The starting design is a 92-residue minibinder that lays its third and fourth helices, and the loop following the third, against a mostly helical patch on an Fe/B12 periplasmic-binding domain-containing protein from Chryseobacterium. All the structures and gains or losses in binding described here are computed, and none has been measured.

The target sequence is MALKAKEKPMVLANEMYGDVWYLPGGKTSTANFISDANADYILKNNTEEKAVTMSFEEVFAKSGTVQYWINVGNHTSRKEMLSMNPFYRKLNVFNKGKIYVITGKERGQANDFFESGVVRSDLVLKDYIKIFHPELLPGYQLTYMKELK

The starting binder sequence is MSRELRAIIESAIKAIRDYGDYELLDSFKEDVKNGEYLDALFKFLRFLVNNFEDDDIVEYLDGDEVLKITAAEMFDIALDLYFEVKEEERNQ

The middle of the contact is hydrophobic. Binder F42, L45 and F75 gather around target P86, while binder F42, L79, Y82 and F83 meet target F87. Binder F83 also reaches target F56, E57 and K90, and binder V49 rests against target L82 and S83.

Polar contacts line the edges. Binder R46 and N50 hydrogen-bond to target S83, and binder V49 and F52 make backbone hydrogen bonds with target K79. Binder E53, D54 and D80 form salt bridges with target K79, R89 and K90, respectively. Every mutation is in the binder, and each variant is compared with its parent, the best design up to that point.

The first variant combines F42T, F52Y and F83M, and its predicted binding falls far below the parent's. The model cannot place it reliably, so there are no new contacts to read. Binder F42 and F83 both cover target F87 in the parent, and giving up both rings plausibly strips the hydrophobic center, though the loop mutation may contribute.

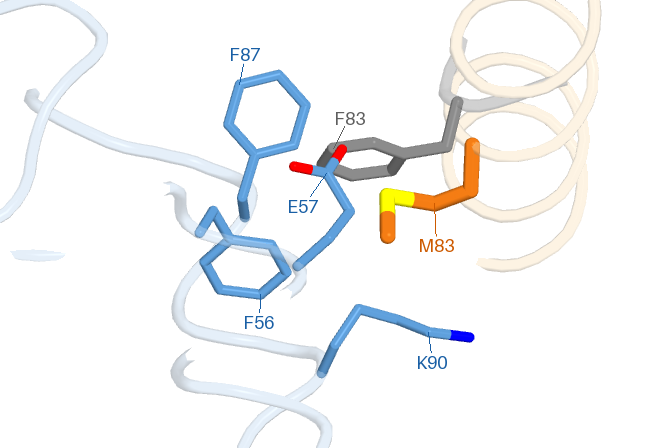
F83M beside target F56, E57, F87 and K90, with the old side chain in gray, the new one in orange and target residues in blue. These views use one predicted model apiece and draw its polar contacts as dashes; some don't hold up in repeat predictions, and the text doesn't count them.

With F42K, L45I and F83N, the variant is predicted to underperform the parent badly. It too has no dependable docked structure. The same two rings give way to a charge and a small amide, both poor partners for proline and phenylalanine, while the binder's leucine against target P86 changes shape.

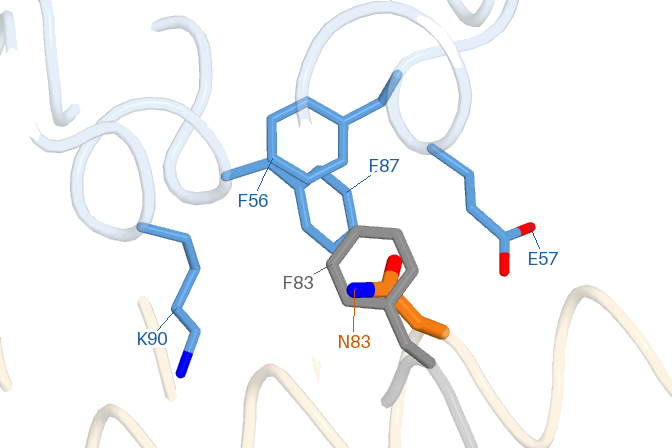
F83N with target F56, E57, F87 and K90.

After L45K, D76F and K86E, computed binding is much weaker. The placement is uncertain, but the parent suggests some reasons. A lysine would replace the leucine on target P86, an acid near target R89 disappears, and a new acid arrives near target E57, where it could be repelled.

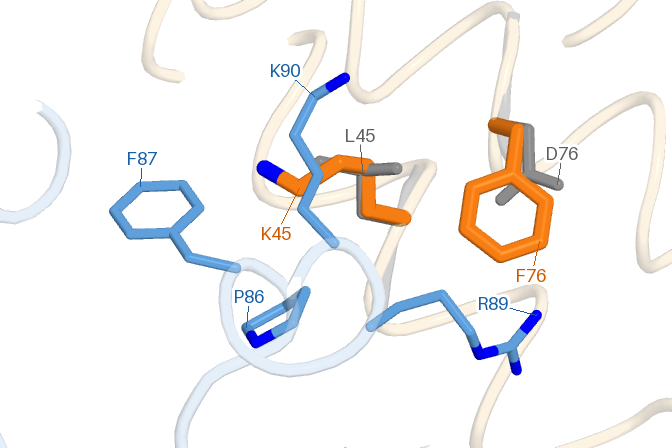
D76F and L45K laid onto the parent's pose, with target P86, F87, R89 and K90.

E53A on its own moves predicted binding down. Alanine cannot make the salt bridge that this loop glutamate forms with target K79, and the model no longer settles on an arrangement. That suggests the charge pair helps position the starting design.

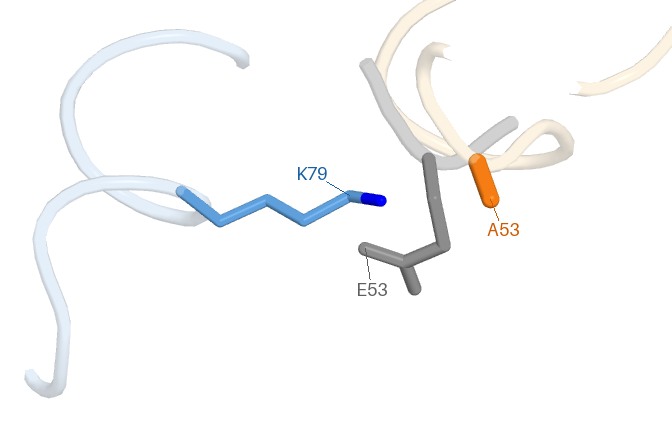
E53A next to target K79.

The set F75M, D76T and D80Y ranks far behind the parent in the prediction. No trustworthy complex emerges. Binder helix 4 loses the ring that lies against target P86 and R89, along with two acids, one of them paired with target K90. Either the packing or the charge complementarity could be what is missed.

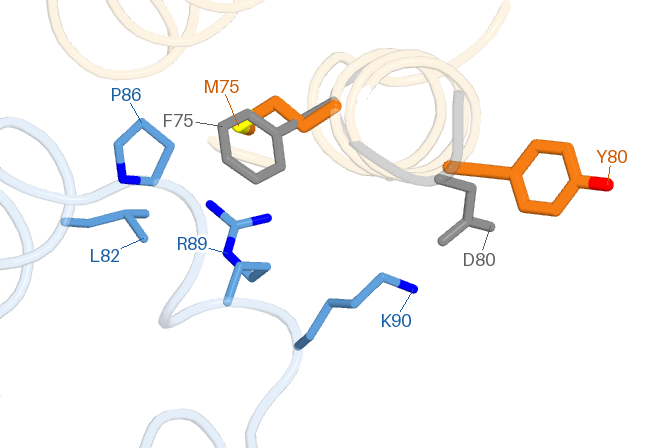
F75M and D80Y superimposed on the parent's pose, with target L82, P86, R89 and K90.

With F75W alone, binding is expected to be much weaker. The side chain stays aromatic, yet the binder loses its well-defined placement. I would infer that the space beside target P86 and R89 fits a phenyl ring closely and has trouble accepting the larger indole.

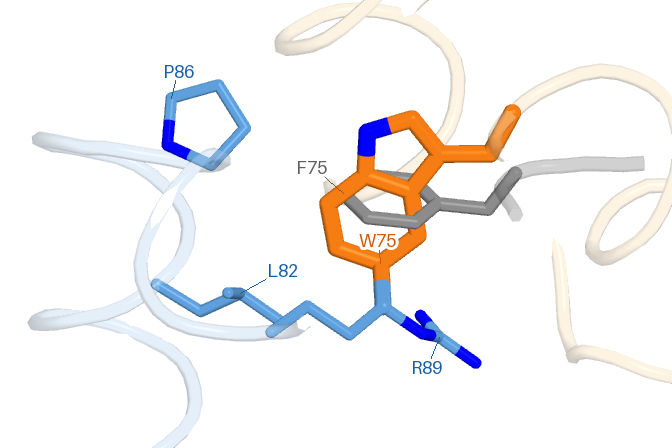
F75W near target L82, P86 and R89.

F83K sends modelled binding sharply downward. A lysine might in principle pair with target E57, but no reliable structure supports that. The phenylalanine it replaces contacts target F56 and F87 as well as K90, so the likely cost is lost aromatic packing, plus a positive charge beside another lysine.

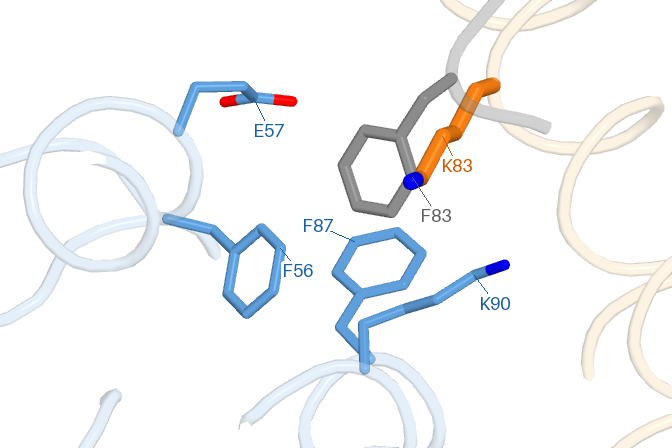
F83K among target F56, E57, F87 and K90.

The R46Q variant is predicted to outperform the parent. On binder helix 3, glutamine keeps arginine's hydrogen bond to the backbone of target S83 and also settles against target P86. A shorter, neutral donor may suit a surface already carrying several positive charges. R46Q is carried forward, and this variant becomes the parent.

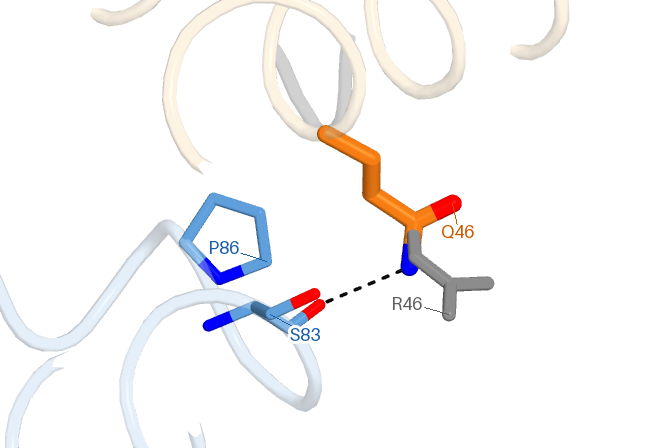
R46Q with target S83 and P86.

Predicted binding after F42H is weaker. Histidine touches target P86 and F87 just as phenylalanine does, so the contacts alone do not explain the loss. Presumably a smaller, more polar ring gains less from being buried against these nonpolar side chains.

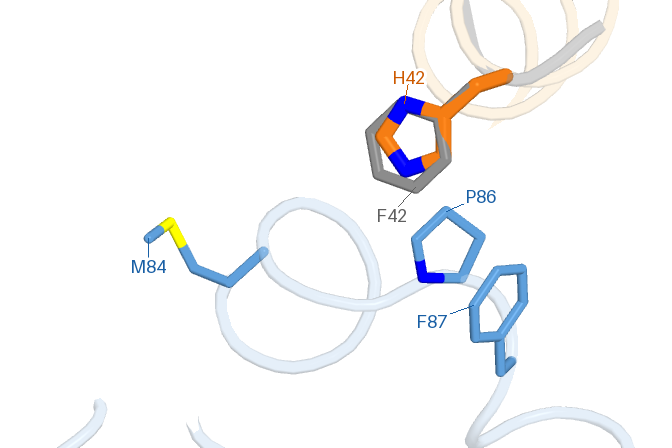
F42H beside target M84, P86 and F87.

F83M, now by itself, lowers computed binding. Methionine still meets target F56 and F87 but trades target E57 for K90. Elsewhere, binder V49 gains contact with target K79, binder L79 with target P86, and binder K86 forms a salt bridge to target D19, while binder F42 loses target F87. The new contacts evidently do not compensate, perhaps because a flexible chain supports the aromatic cluster less well than a ring.

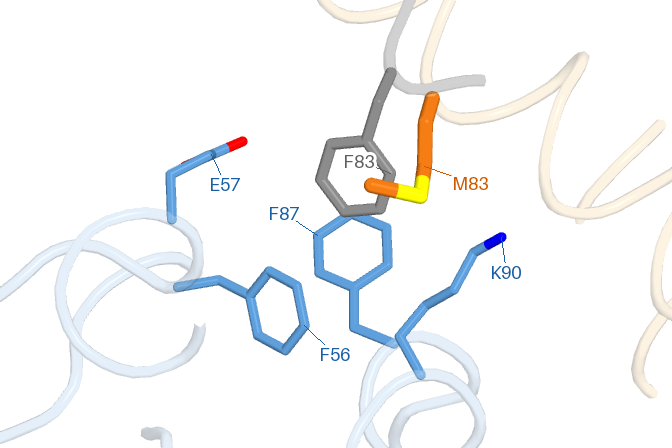
F83M with target F56, E57, F87 and K90.

Together, Q46F, F75Y and F83I are predicted to trail the parent by a wide margin. The model finds no convincing way to dock this variant. It gives up the side-chain donor to the backbone of target S83, adds a hydroxyl to the ring beside target P86, and removes a ring from target F87. Any of these could hurt.

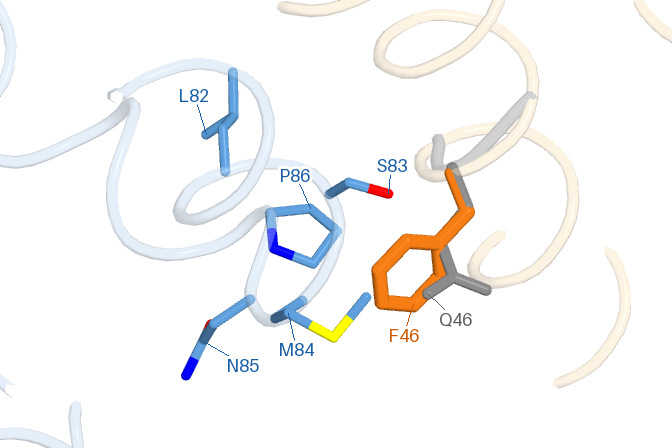
Q46F overlaid on the parent's pose, with target L82, S83, M84, N85 and P86.

With F42A, N50I and F52H, expected binding is far weaker. Again the pose is unresolved. Alanine would leave most of the space against target P86 and F87 empty, and isoleucine cannot keep the asparagine's hydrogen bond to target S83. Binder F52 only grazes target K79 in this parent, so I suspect the alanine most, without being able to separate them.

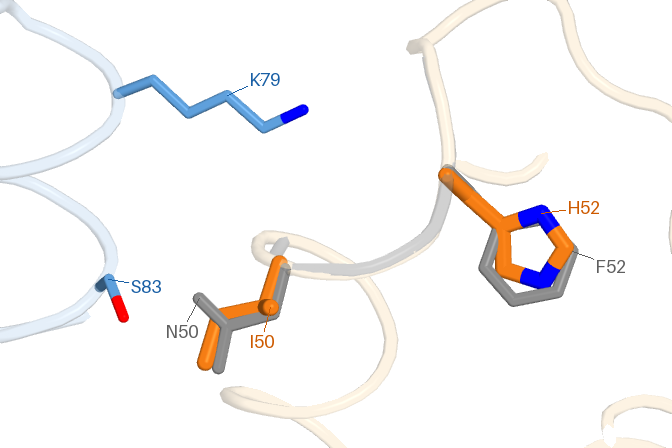
N50I and F52H laid onto the parent's pose, near target K79 and S83.

N50L leaves predicted binding about where it was. The hydrogen bond to target S83 becomes a nonpolar contact with the same residue, apparently an even trade. That bond looks dispensable, but with no gain the parent keeps its asparagine.

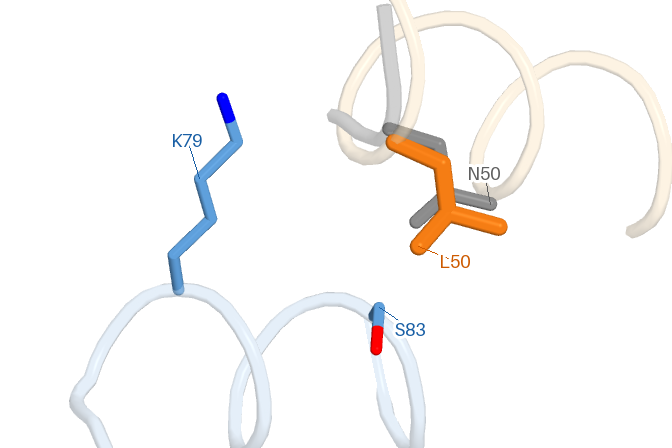
N50L near target K79 and S83.

The combination L45Y, D54L and Y82F falls well short of the parent in the calculation. Its position on the target is unclear. Tyrosine may crowd the place where leucine meets target P86, and the loop loses its salt bridge to target R89. The third mutation removes only a hydroxyl from the ring against target F87.

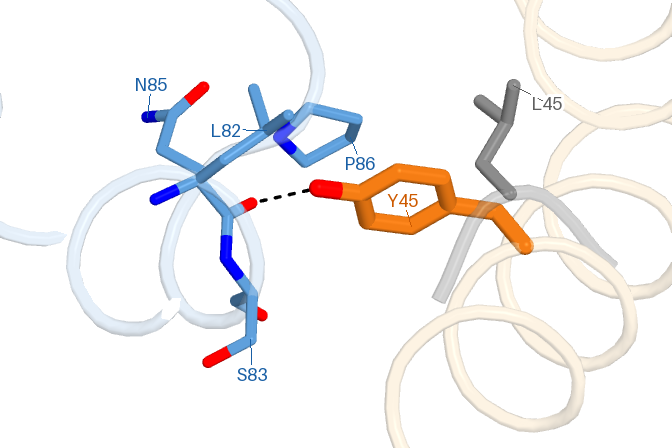
L45Y with target L82, S83, N85 and P86.

After Q46R, L67K and D80E, modelled binding is much weaker. The restored arginine bonds to the backbone of target S83 and touches target P86, so that contact is not unique to glutamine. Binder E80 keeps the salt bridge to target K90, and binder position 67, on a strand, stays off the interface. However, binder L79 loses target F87 and binder F83 loses target E57. The reversion undoes an earlier gain, and the other mutations may disturb the fold or shift helix 4, but the contacts explain the size of the drop only in part.

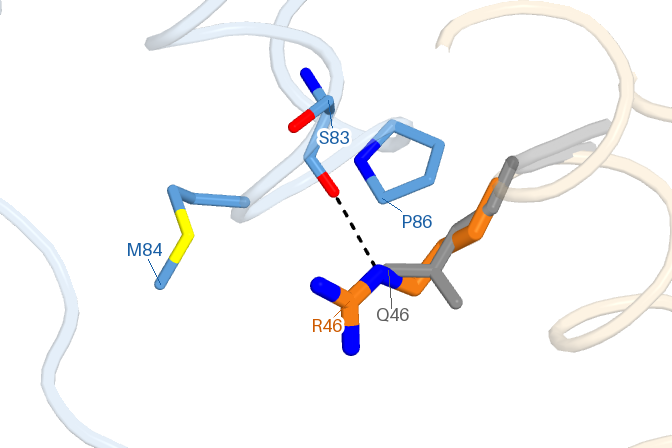
Q46R beside target S83, M84 and P86.

V49I, A72G and Y82F together move predicted binding down. Isoleucine keeps valine's contacts and adds packing against target K79, but neighboring binder N50 loses its bond to target S83. Binder F82 still lies against target F87, and binder position 72 remains at the fringe of target R89. So little changes that the cause is unclear, though glycine may destabilize helix 4.

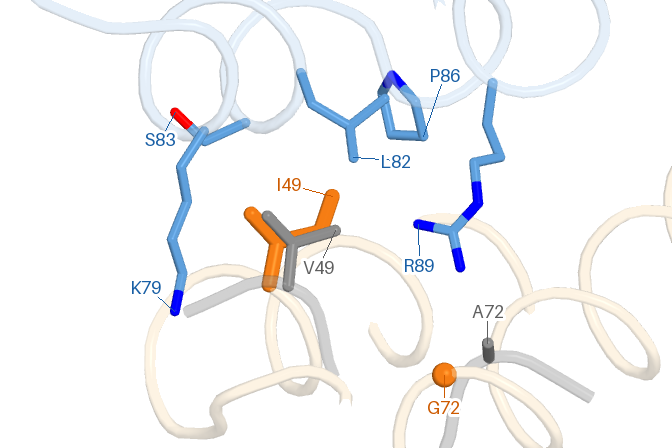
V49I and A72G with target K79, L82, S83, P86 and R89.

The variant with L79Y, D80R and F83S is predicted to underperform the parent. The tyrosine keeps target F87 and K90 and exchanges target R89 for F56. The arginine forfeits the salt bridge to target K90, and the serine loses both target phenylalanines, only brushing target E57. Binder L45 gains target F87, binder F75 gains target K90, and binder V49 shifts from target S83 to P86, while binder E53 lets go of target K79. The missing ring and reversed charge are the likeliest costs.

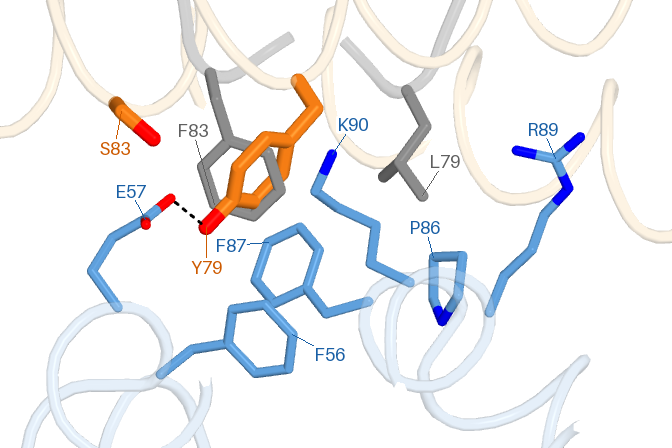
L79Y and F83S with target F56, E57, P86, F87, R89 and K90.

With E36N, L79Y and R90K, predicted binding is much stronger. Binder Y79 again spans target F56, F87 and K90, this time with binder F83 still beside it. Binder L45 gains target F87, binder V49 moves from target S83 to P86, and binder D76 pairs with target K90. Binder N50 and E53 lose their bonds to target S83 and K79, which this arrangement apparently can spare.

Neither binder position 36 nor 90 contacts the target consistently, before or after. The tyrosine, extending the aromatic cluster, is therefore the most plausible source of the gain, although it is never tested alone. All three mutations are kept.

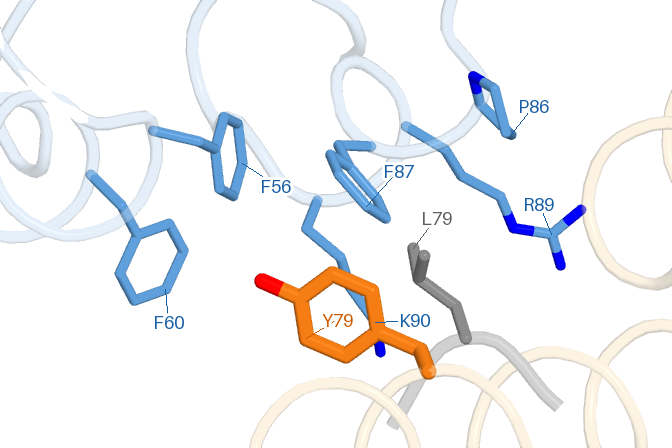
L79Y with target F56, F60, P86, F87, R89 and K90.

That variant is the best of the run, carrying E36N, R46Q, L79Y and R90K. Its interface is modelled with confidence, and its predicted binding is far better than the starting design's.

The final sequence is MSRELRAIIESAIKAIRDYGDYELLDSFKEDVKNGNYLDALFKFLQFLVNNFEDDDIVEYLDGDEVLKITAAEMFDIAYDLYFEVKEEEKNQ

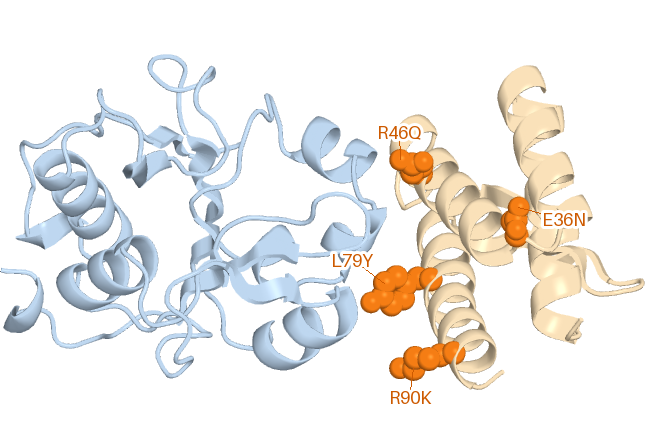
The whole final complex, with the target in pale blue, the binder in pale orange and side chains that differ from the start as orange spheres.

Against this target, the predictions favor close hydrophobic coverage of its P86, F87 and F56. On the binder, that means phenylalanine at 42, 75 and 83, aliphatic residues at 45 and 49, a ring at 82, and probably tyrosine at 79 alongside F83. Around that center, they favor glutamine over arginine at binder position 46 for bonding to the backbone of target S83. The best design also matches the target's charges, with binder D54 facing target R89, binder D76 facing target K90, and binder K86 facing target E57.

Binder position 50 tolerates asparagine or leucine, and the salt bridge from binder E53 seems to matter at the start but is absent in the final model. The predictions argue against a more polar ring at binder position 42, a bulkier one at 75, and a flexible or charged chain at 83. Removing acids that face the target's basic residues also goes with weaker computed binding, though mostly in variants that change other things too.